# Reshaping a minibinder against a bacterial DUF1285 protein

A phenylalanine on a loop marks this site on a bacterial DUF1285 domain-containing protein, where nonpolar side chains from helices and strands mix with charged ones. The binder has 68 residues and meets the site with its first two helices.

Target sequence: MGRRGFDPLEIAERLARGELGPCGDGRFSIDRHGTWSYEGSMIARPELVRLFARVLHRLPDGRHFLITPFERIEVEVEDAPFLAVDLREETGEAGPRLVFRTNVGEEVVLSPRHPLRPVPDGRGGAVPYLALERGLEARVTRAVFYELVDRALPGADGRFGVISEGTWFPLEPEPR

Starting binder: SESEDEELEELRDEFARLAEGLSPESRERLLEIFRALFLALFGDNVSEEQVERIIEFMEEVIEEEERR

The predicted pose of the binder on its target:
């Protein structure tokens, strides 16, 4: 059974359609600061968090699951499962590249594969979310957001955004 | 390698810490979850033999807690 014939994306779709159920009760949570807990006890070791992160998926319906060939375990996520905590700029094949680093040490290039989704914060500003693999997102921290603003340029629709790998990405929600 | 052995030791220690505060049912469930995770990933960072050793240690931790 193991890994042979294992398709985590198909499992995620079947979970979302109600064709599969979770394996037992979910006992995991991730708070707004990216802290993982099991049954209320913080998972403190970054190594363990990184392993769980490798099998974490966000379903089309917005729920999060740890999916392996053997387990389907729901994780309660308060906001986003990850944080984008650092930003650097480097020169890439298509010009400047903006590279985020997450709180679990993963580096992600801002690109059409991994775009920003700016969400209104209810106070006239926005919080960008970085798209990751498996439907997951990282919330961009305030410090990193200010680094993005320092690089921002107006786009064709009047919104400020940043350029990475030749593509412009907005830092503000679409106008009405 | 030494780096892989250190990571496994840290994972074992974290399991022991988490298990200390759990009910017997929750300890067994957490062990099953760790087992599933390690088996899913063993070809990348951890040999199958090392996974079995860590699981055996975790089982011993559970047995000791249940005897209390």
């Amino acid at each position: 059974m193991g890994r042979r014939g294992f398709d985590p994306l198909e499992i995620a779709e079947r979970l979302a359609r109600g064709e599969l159920g979770p394996c037992g009760d979910g006992r995991f949570s991730i708070d707004r600061h990216g802290t993982w807990s099991y049954e209320g006890s913080m998972i403190a070791r970054p190594e363990l968090v990184r392993l769980f992160a490798r099998v974490l998926h966000r379903l089309p319906d917005g729920r999060h699951f740890l999916i392996t060939p053997f387990e389907r375990i729901e994780v309660e996520v308060e906001d986003a499962p990850f944080l984008a905590v650092d930003l650097r700029e480097e020169t890439g094949e298509a010009g400047p590249r903006l590279v985020f680093r997450t709180n679990v040490g993963e580096e992600v290039v801002l690109s059409p594969r991994h775009p920003l989704r700016p969400v209104p914060d209810g106070r006239g500003g926005a919080v960008p979310y970085l798209a990751l693999e498996r439907g997951l997102e990282a919330r961009v921290t305030r410090a990193v957001f200010y680094e993005l603003v320092d690089r921002a340029l107006p786009g064709a629709d009047g919104r400020f955004g940043v350029i990475s790998e030749g593509t412009w990405f907005p830092l503000e929600p679409e106008p009405r | 390698s030494e780096s892989e052995d250190e990571e496994l030791e840290e994972l074992r220690d974290e399991f022991a810490r988490l298990a200390e505060g759990l009910s017997p049912e929750s300890r067994e469930r957490l062990l099953e979850i760790f087992r599933a995770l390690f088996l899913a990933l063993f070809g990348d960072n951890v040999s199958e033999e090392q996974v079995e050793r860590i699981i055996e240690f975790m089982e011993e931790v559970i047995e000791e807690e249940e005897r209390r």

All structures and outcomes here are computed predictions, and none has been checked by experiment. Each variant is made from the running best, and its replacements carry forward only if it scores above that design.

## L to A at position 37

Binder L37, in helix 2, rests against target L51, F52 and V55. What happens with alanine there?

The variant scores far below the starting design and cannot be placed on the target with confidence. Alanine is probably too short to fill this nonpolar patch.

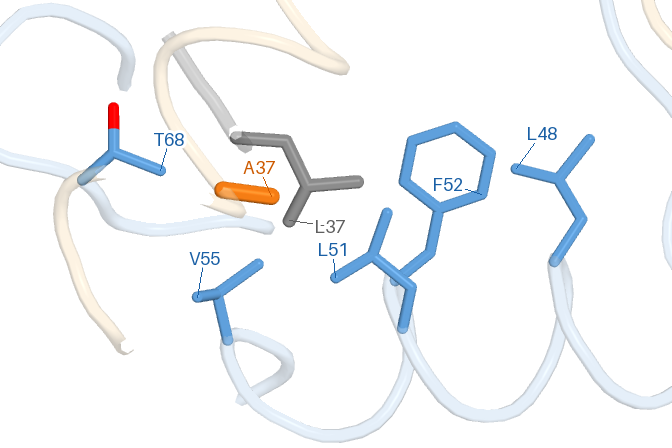
L to A at position 37, with the old side chain gray, the new one orange, and target residues including L51, F52 and V55 blue. Dashes in these pictures mark polar contacts in a single prediction; some don't hold up in repeat predictions, and the text doesn't count them.

## E to D at position 10

In helix 1, binder E10 lies near the similarly charged target E47. What does the shorter aspartate do?

Predicted binding stays about the same. D10 still holds a negative charge near E47, so any repulsion presumably persists.

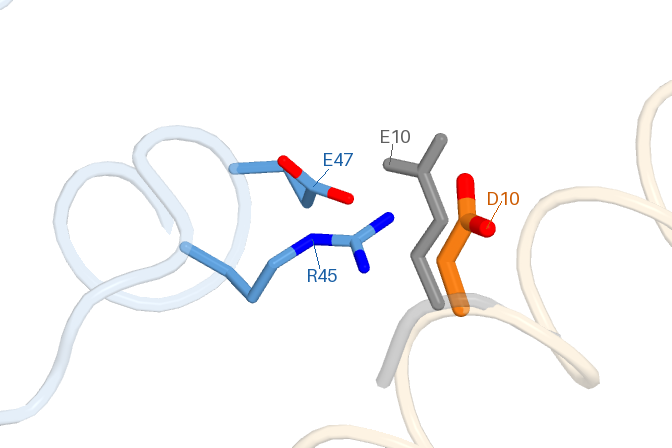
E to D at position 10, beside target R45 and E47.

## I to E at position 33, D to L at position 44

Binder I33, in helix 2, contacts target F28, F52 and I73, while binder loop residue D44 grazes target R3. How do glutamate and leucine fare in their places?

The pair is predicted to weaken binding, and no reliable bound arrangement emerges. Burying a charge among nonpolar residues is a plausible cause, although L44 may contribute.

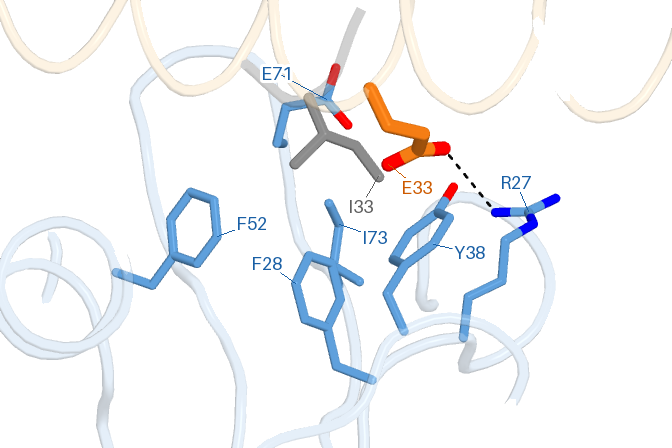
I to E at position 33, near target F28, F52 and I73.

## A to V at position 36

Binder A36, in helix 2, lies against the target's loop phenylalanine, F70. What follows from replacing it with valine?

This variant falls far below the running best, with its placement uncertain. The branched side chain may crowd the loop, and valine also suits helices less well than alanine.

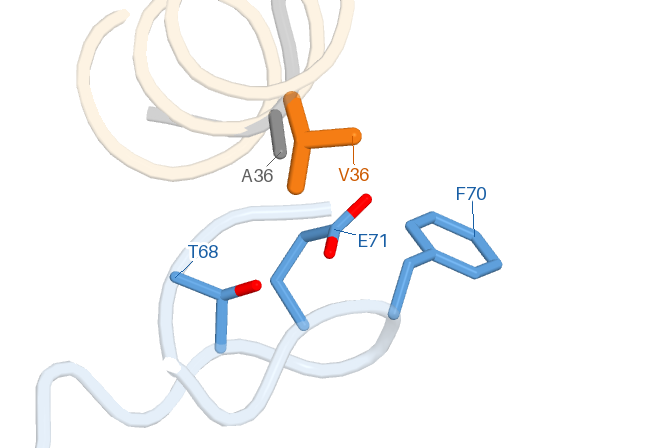
A to V at position 36, with target T68, F70 and E71.

## E to K at position 10

Lysine reverses the charge that binder E10 presents to target E47. How does the design respond?

It scores roughly level with the running best and is not kept. K10 touches E47 and forms a salt bridge, which may gain little because water competes for both charges.

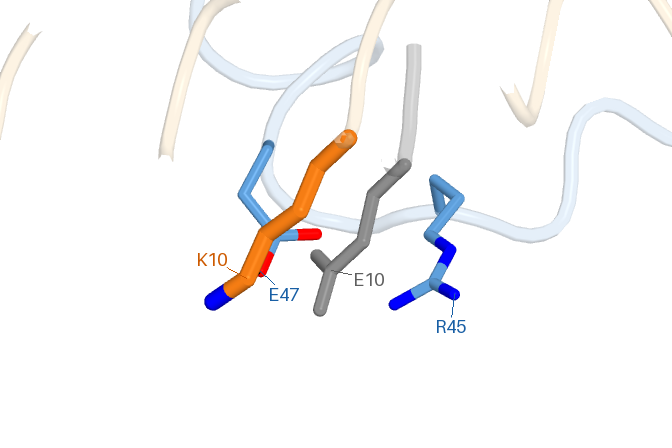
E to K at position 10, beside target R45 and E47.

## I to V at position 33, A to V at position 40

In helix 2, binder I33 meets target F28, F52 and I73, and binder A40 meets target T68. What does valine at both positions do?

Binding is predicted to weaken. V33 keeps the same partners, while V40 shifts to target P69. Looser filling at 33 or added bulk at 40 could be responsible.

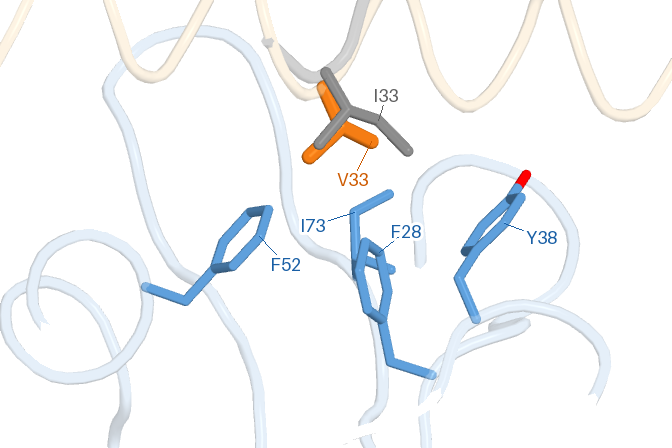
I to V at position 33, among target F28, Y38, F52 and I73.

## E to Y at position 7, I to W at position 33

Binder E7, in helix 1, has no steady partner, whereas I33 sits on target F28, F52 and I73. What comes of tyrosine and tryptophan here?

The variant scores below the running best. Y7 reaches target L51, and W33 adds target V55, L66, T68 and E71, but binder R29 trades its salt bridge with target E71 for one with E39. The large ring may displace its neighbours, though its effect is not isolated.

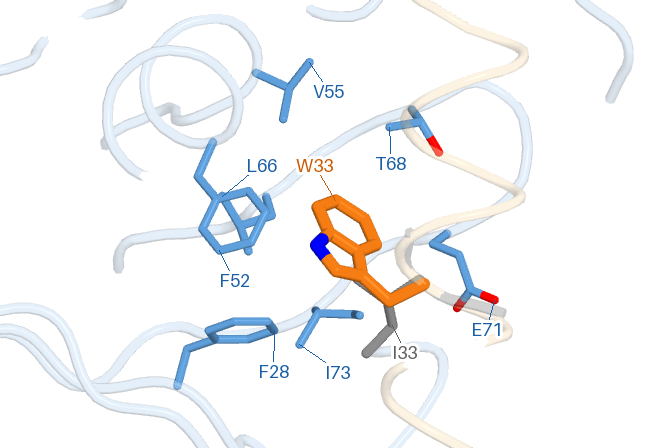
I to W at position 33, with target F28, F52, E71 and I73.

## E to Y at position 25, S to H at position 26

Early in helix 2, binder E25 makes no lasting contact, and S26 hydrogen-bonds to target R27 and E39. How do tyrosine and histidine compare?

Together they score above the starting design, giving a new running best. Y25 hydrogen-bonds to the backbone of target D25. H26 bonds to target Y38 and lies against Y38 and E39. Polar rings may suit this region by offering both packing and hydrogen bonds, but neither earns the credit alone.

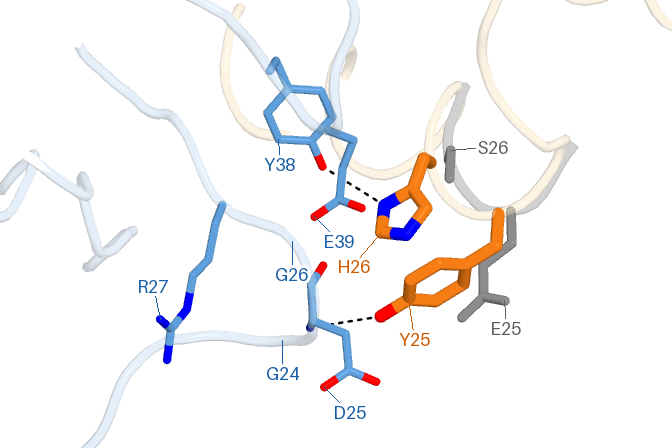
E to Y at position 25 and S to H at position 26, with target D25, Y38 and E39.

## L to I at position 30, R to K at position 35

Along helix 2, binder L30 touches target F28 and Y38, while R35 has no steady partner. What do isoleucine and lysine change?

They are predicted to weaken binding greatly. I30 keeps both partners and K35 gains none, so their contacts do not explain the drop. Isoleucine's branching near the backbone might fit poorly.

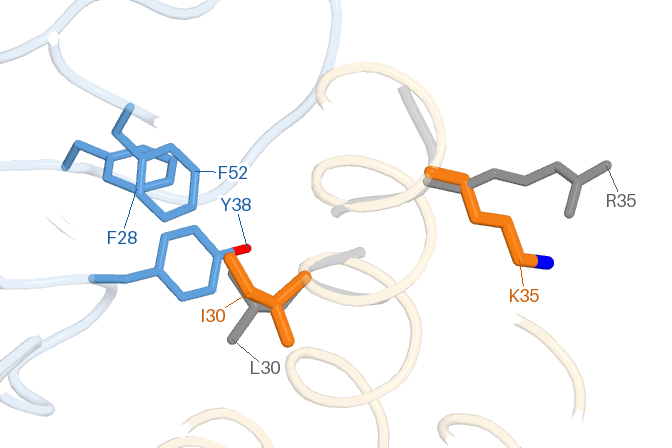
L to I at position 30 and R to K at position 35, with target F28, Y38 and F52.

## E to A at position 14, A to G at position 36

Binder E14, in helix 1, touches target A44 and R45 and hydrogen-bonds to their backbone. Binder A36 contacts target F70 and E71. What happens when both shrink?

The variant scores above the running best and takes its place. A14 nestles against target R45, E47 and L48, G36 only brushes target T68, P69 and F70, and binder L18 gains target L48. Smaller residues may let the helices settle better despite several lost hydrogen bonds, though the two effects cannot be separated.

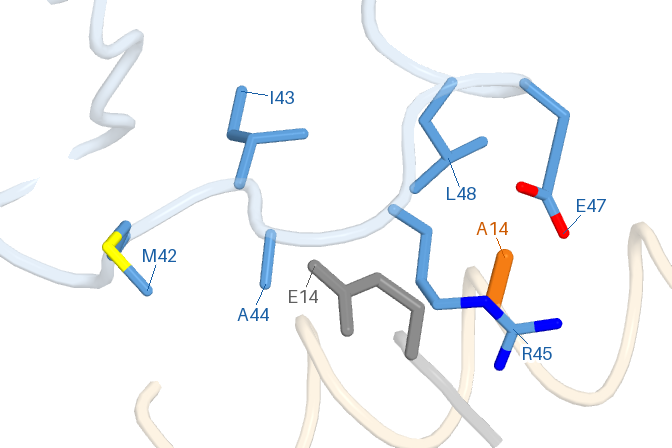
E to A at position 14, near target A44, R45, E47 and L48.

## L to Q at position 37

Binder L37 still contacts target L51, F52 and V55. How does glutamine, similar in size but polar, fare?

It scores far below the running best. Q37 touches F52 and V55 and hydrogen-bonds to the L51 backbone, but that bond probably cannot repay the cost of burying an amide.

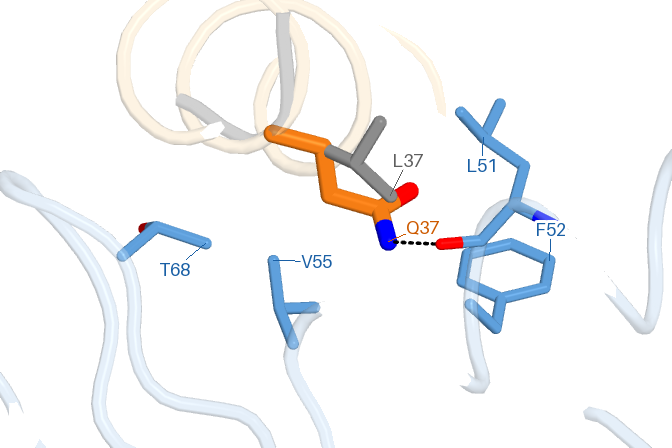
L to Q at position 37, facing target L51, F52 and V55.

## L to Q at position 39, L to P at position 41

Late in helix 2, binder L39 leans on target F70, and L41 on target L51, R54 and V55. What do glutamine and proline bring?

The pair is predicted to weaken binding. Q39 retains F70, but P41 makes no steady contact. Lost packing and proline's tendency to disrupt helices are likely contributors.

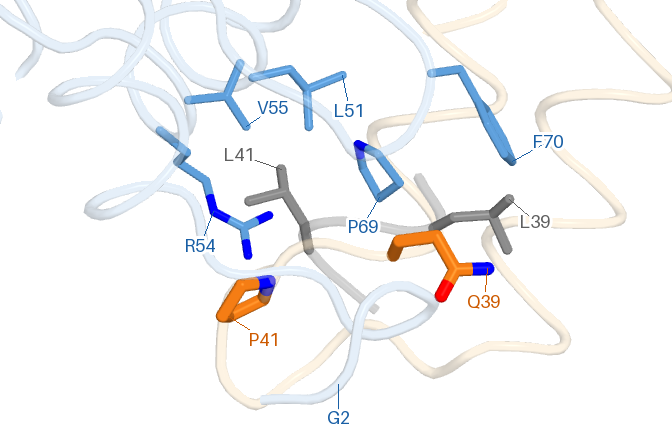
L to Q at position 39 and L to P at position 41, with target L51, R54, V55 and F70.

## L to Y at position 22, G to M at position 36

Binder loop residue L22 touches target Y38 and S41, while G36 skims target T68, P69 and F70. What if both grow?

The score lands far below the running best, and the binder has no dependable placement. Crowding at 36 would agree with the valine result, although Y22 may also interfere.

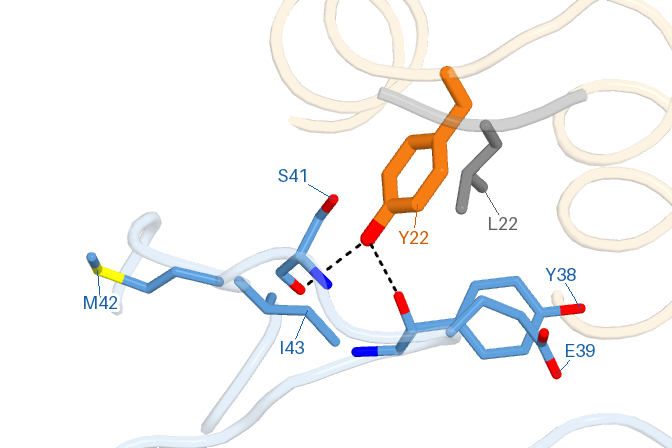
L to Y at position 22, near target Y38, E39 and S41.

## E to Q at position 32

Binder E32, in helix 2, makes glancing contact with target E71. What does neutral glutamine do?

This replacement is predicted to strengthen binding and joins the running best. Q32 also hardly touches E71, but binder R29 regains its salt bridge to that residue. Removing a nearby negative charge plausibly favors the pairing.

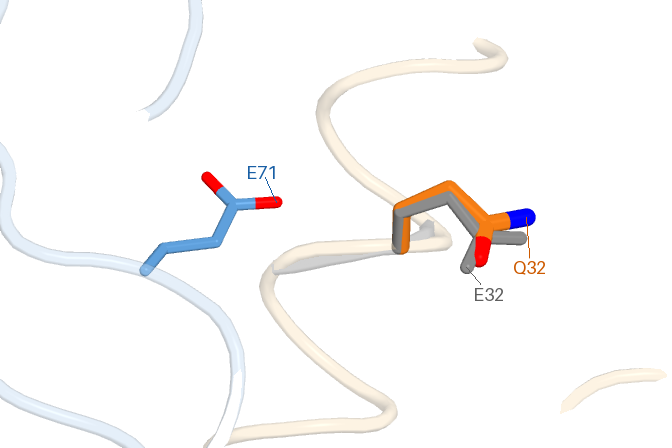
E to Q at position 32, beside target E71.

## L to K at position 39

Binder L39 lies against target F70. How does lysine compare?

It scores below the running best. K39 reaches both target P69 and F70, but a charged side chain probably suits these nonpolar rings less well.

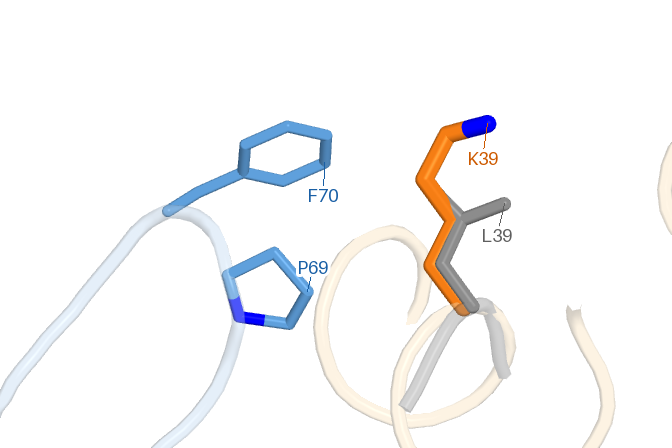
L to K at position 39, with target P69 and F70.

## L to F at position 11, L to I at position 41

Binder L11, in helix 1, contacts target L48 and L51, and binder L41 now contacts target R54 and V55. What follows from phenylalanine and isoleucine?

Predicted binding weakens sharply. F11 keeps only L51, and I41 exchanges V55 for L51. Both remain nonpolar, suggesting that shape matters at one or both positions.

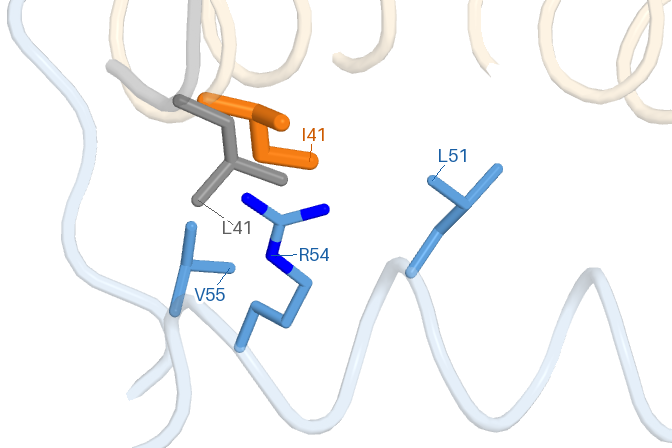
L to I at position 41, near target L51, R54 and V55.

## E to Y at position 10, L to M at position 41

Binder E10 sits near target E47, and L41 against target R54 and V55. How do tyrosine and methionine fare?

The variant scores far below the running best. Y10 grazes target R45 and E47, while M41 contacts target L51 and R54. Like proline and isoleucine, methionine misses V55, which may matter, although each came with a second replacement.

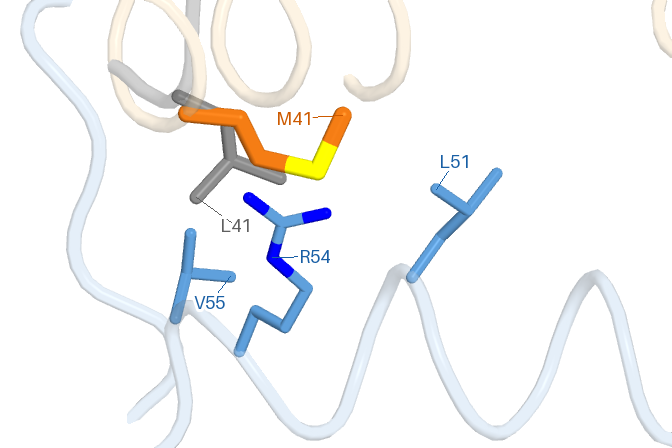
L to M at position 41, near target L51, R54 and V55.

## What this target wants from a binder

The overall best scores far above the start. It carries E to A at position 14, E to Y at position 25, S to H at position 26, E to Q at position 32 and A to G at position 36.

Final binder: SESEDEELEELRDAFARLAEGLSPYHRERLLQIFRGLFLALFGDNVSEEQVERIIEFMEEVIEEEERR

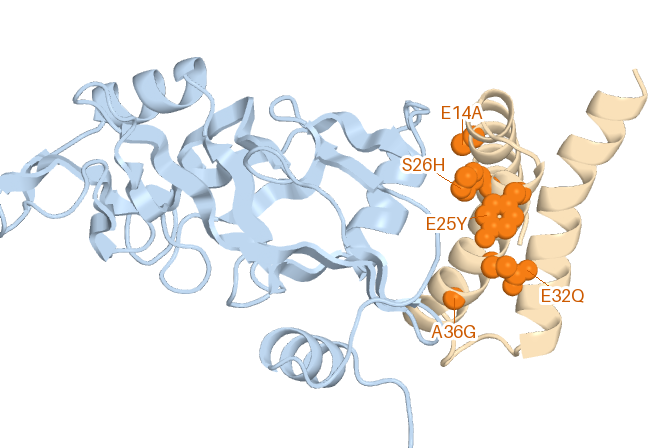
The final complex, with the target pale blue, the binder pale orange and side chains that differ from the start as orange spheres.

The predictions favor a closely fitted nonpolar core. The clearest case is binder L37 against target L51, F52 and V55, followed by binder L39 against target F70. Paired replacements also suggest keeping isoleucine at 33 and leucine at 11, 30 and 41.

Around that core, they favor polar rings at 25 and 26 near target D25 and E39, and small residues at 14 and 36, each supported as a pair. Neutral glutamine is preferred at 32 near target E71, while the sign of the charge at 10 matters little.

They argue against shrinking 37, putting polar or charged groups on the nonpolar patches, adding bulk at 36 and, less certainly, placing proline at 41. Extra contacts alone do not ensure stronger predicted binding.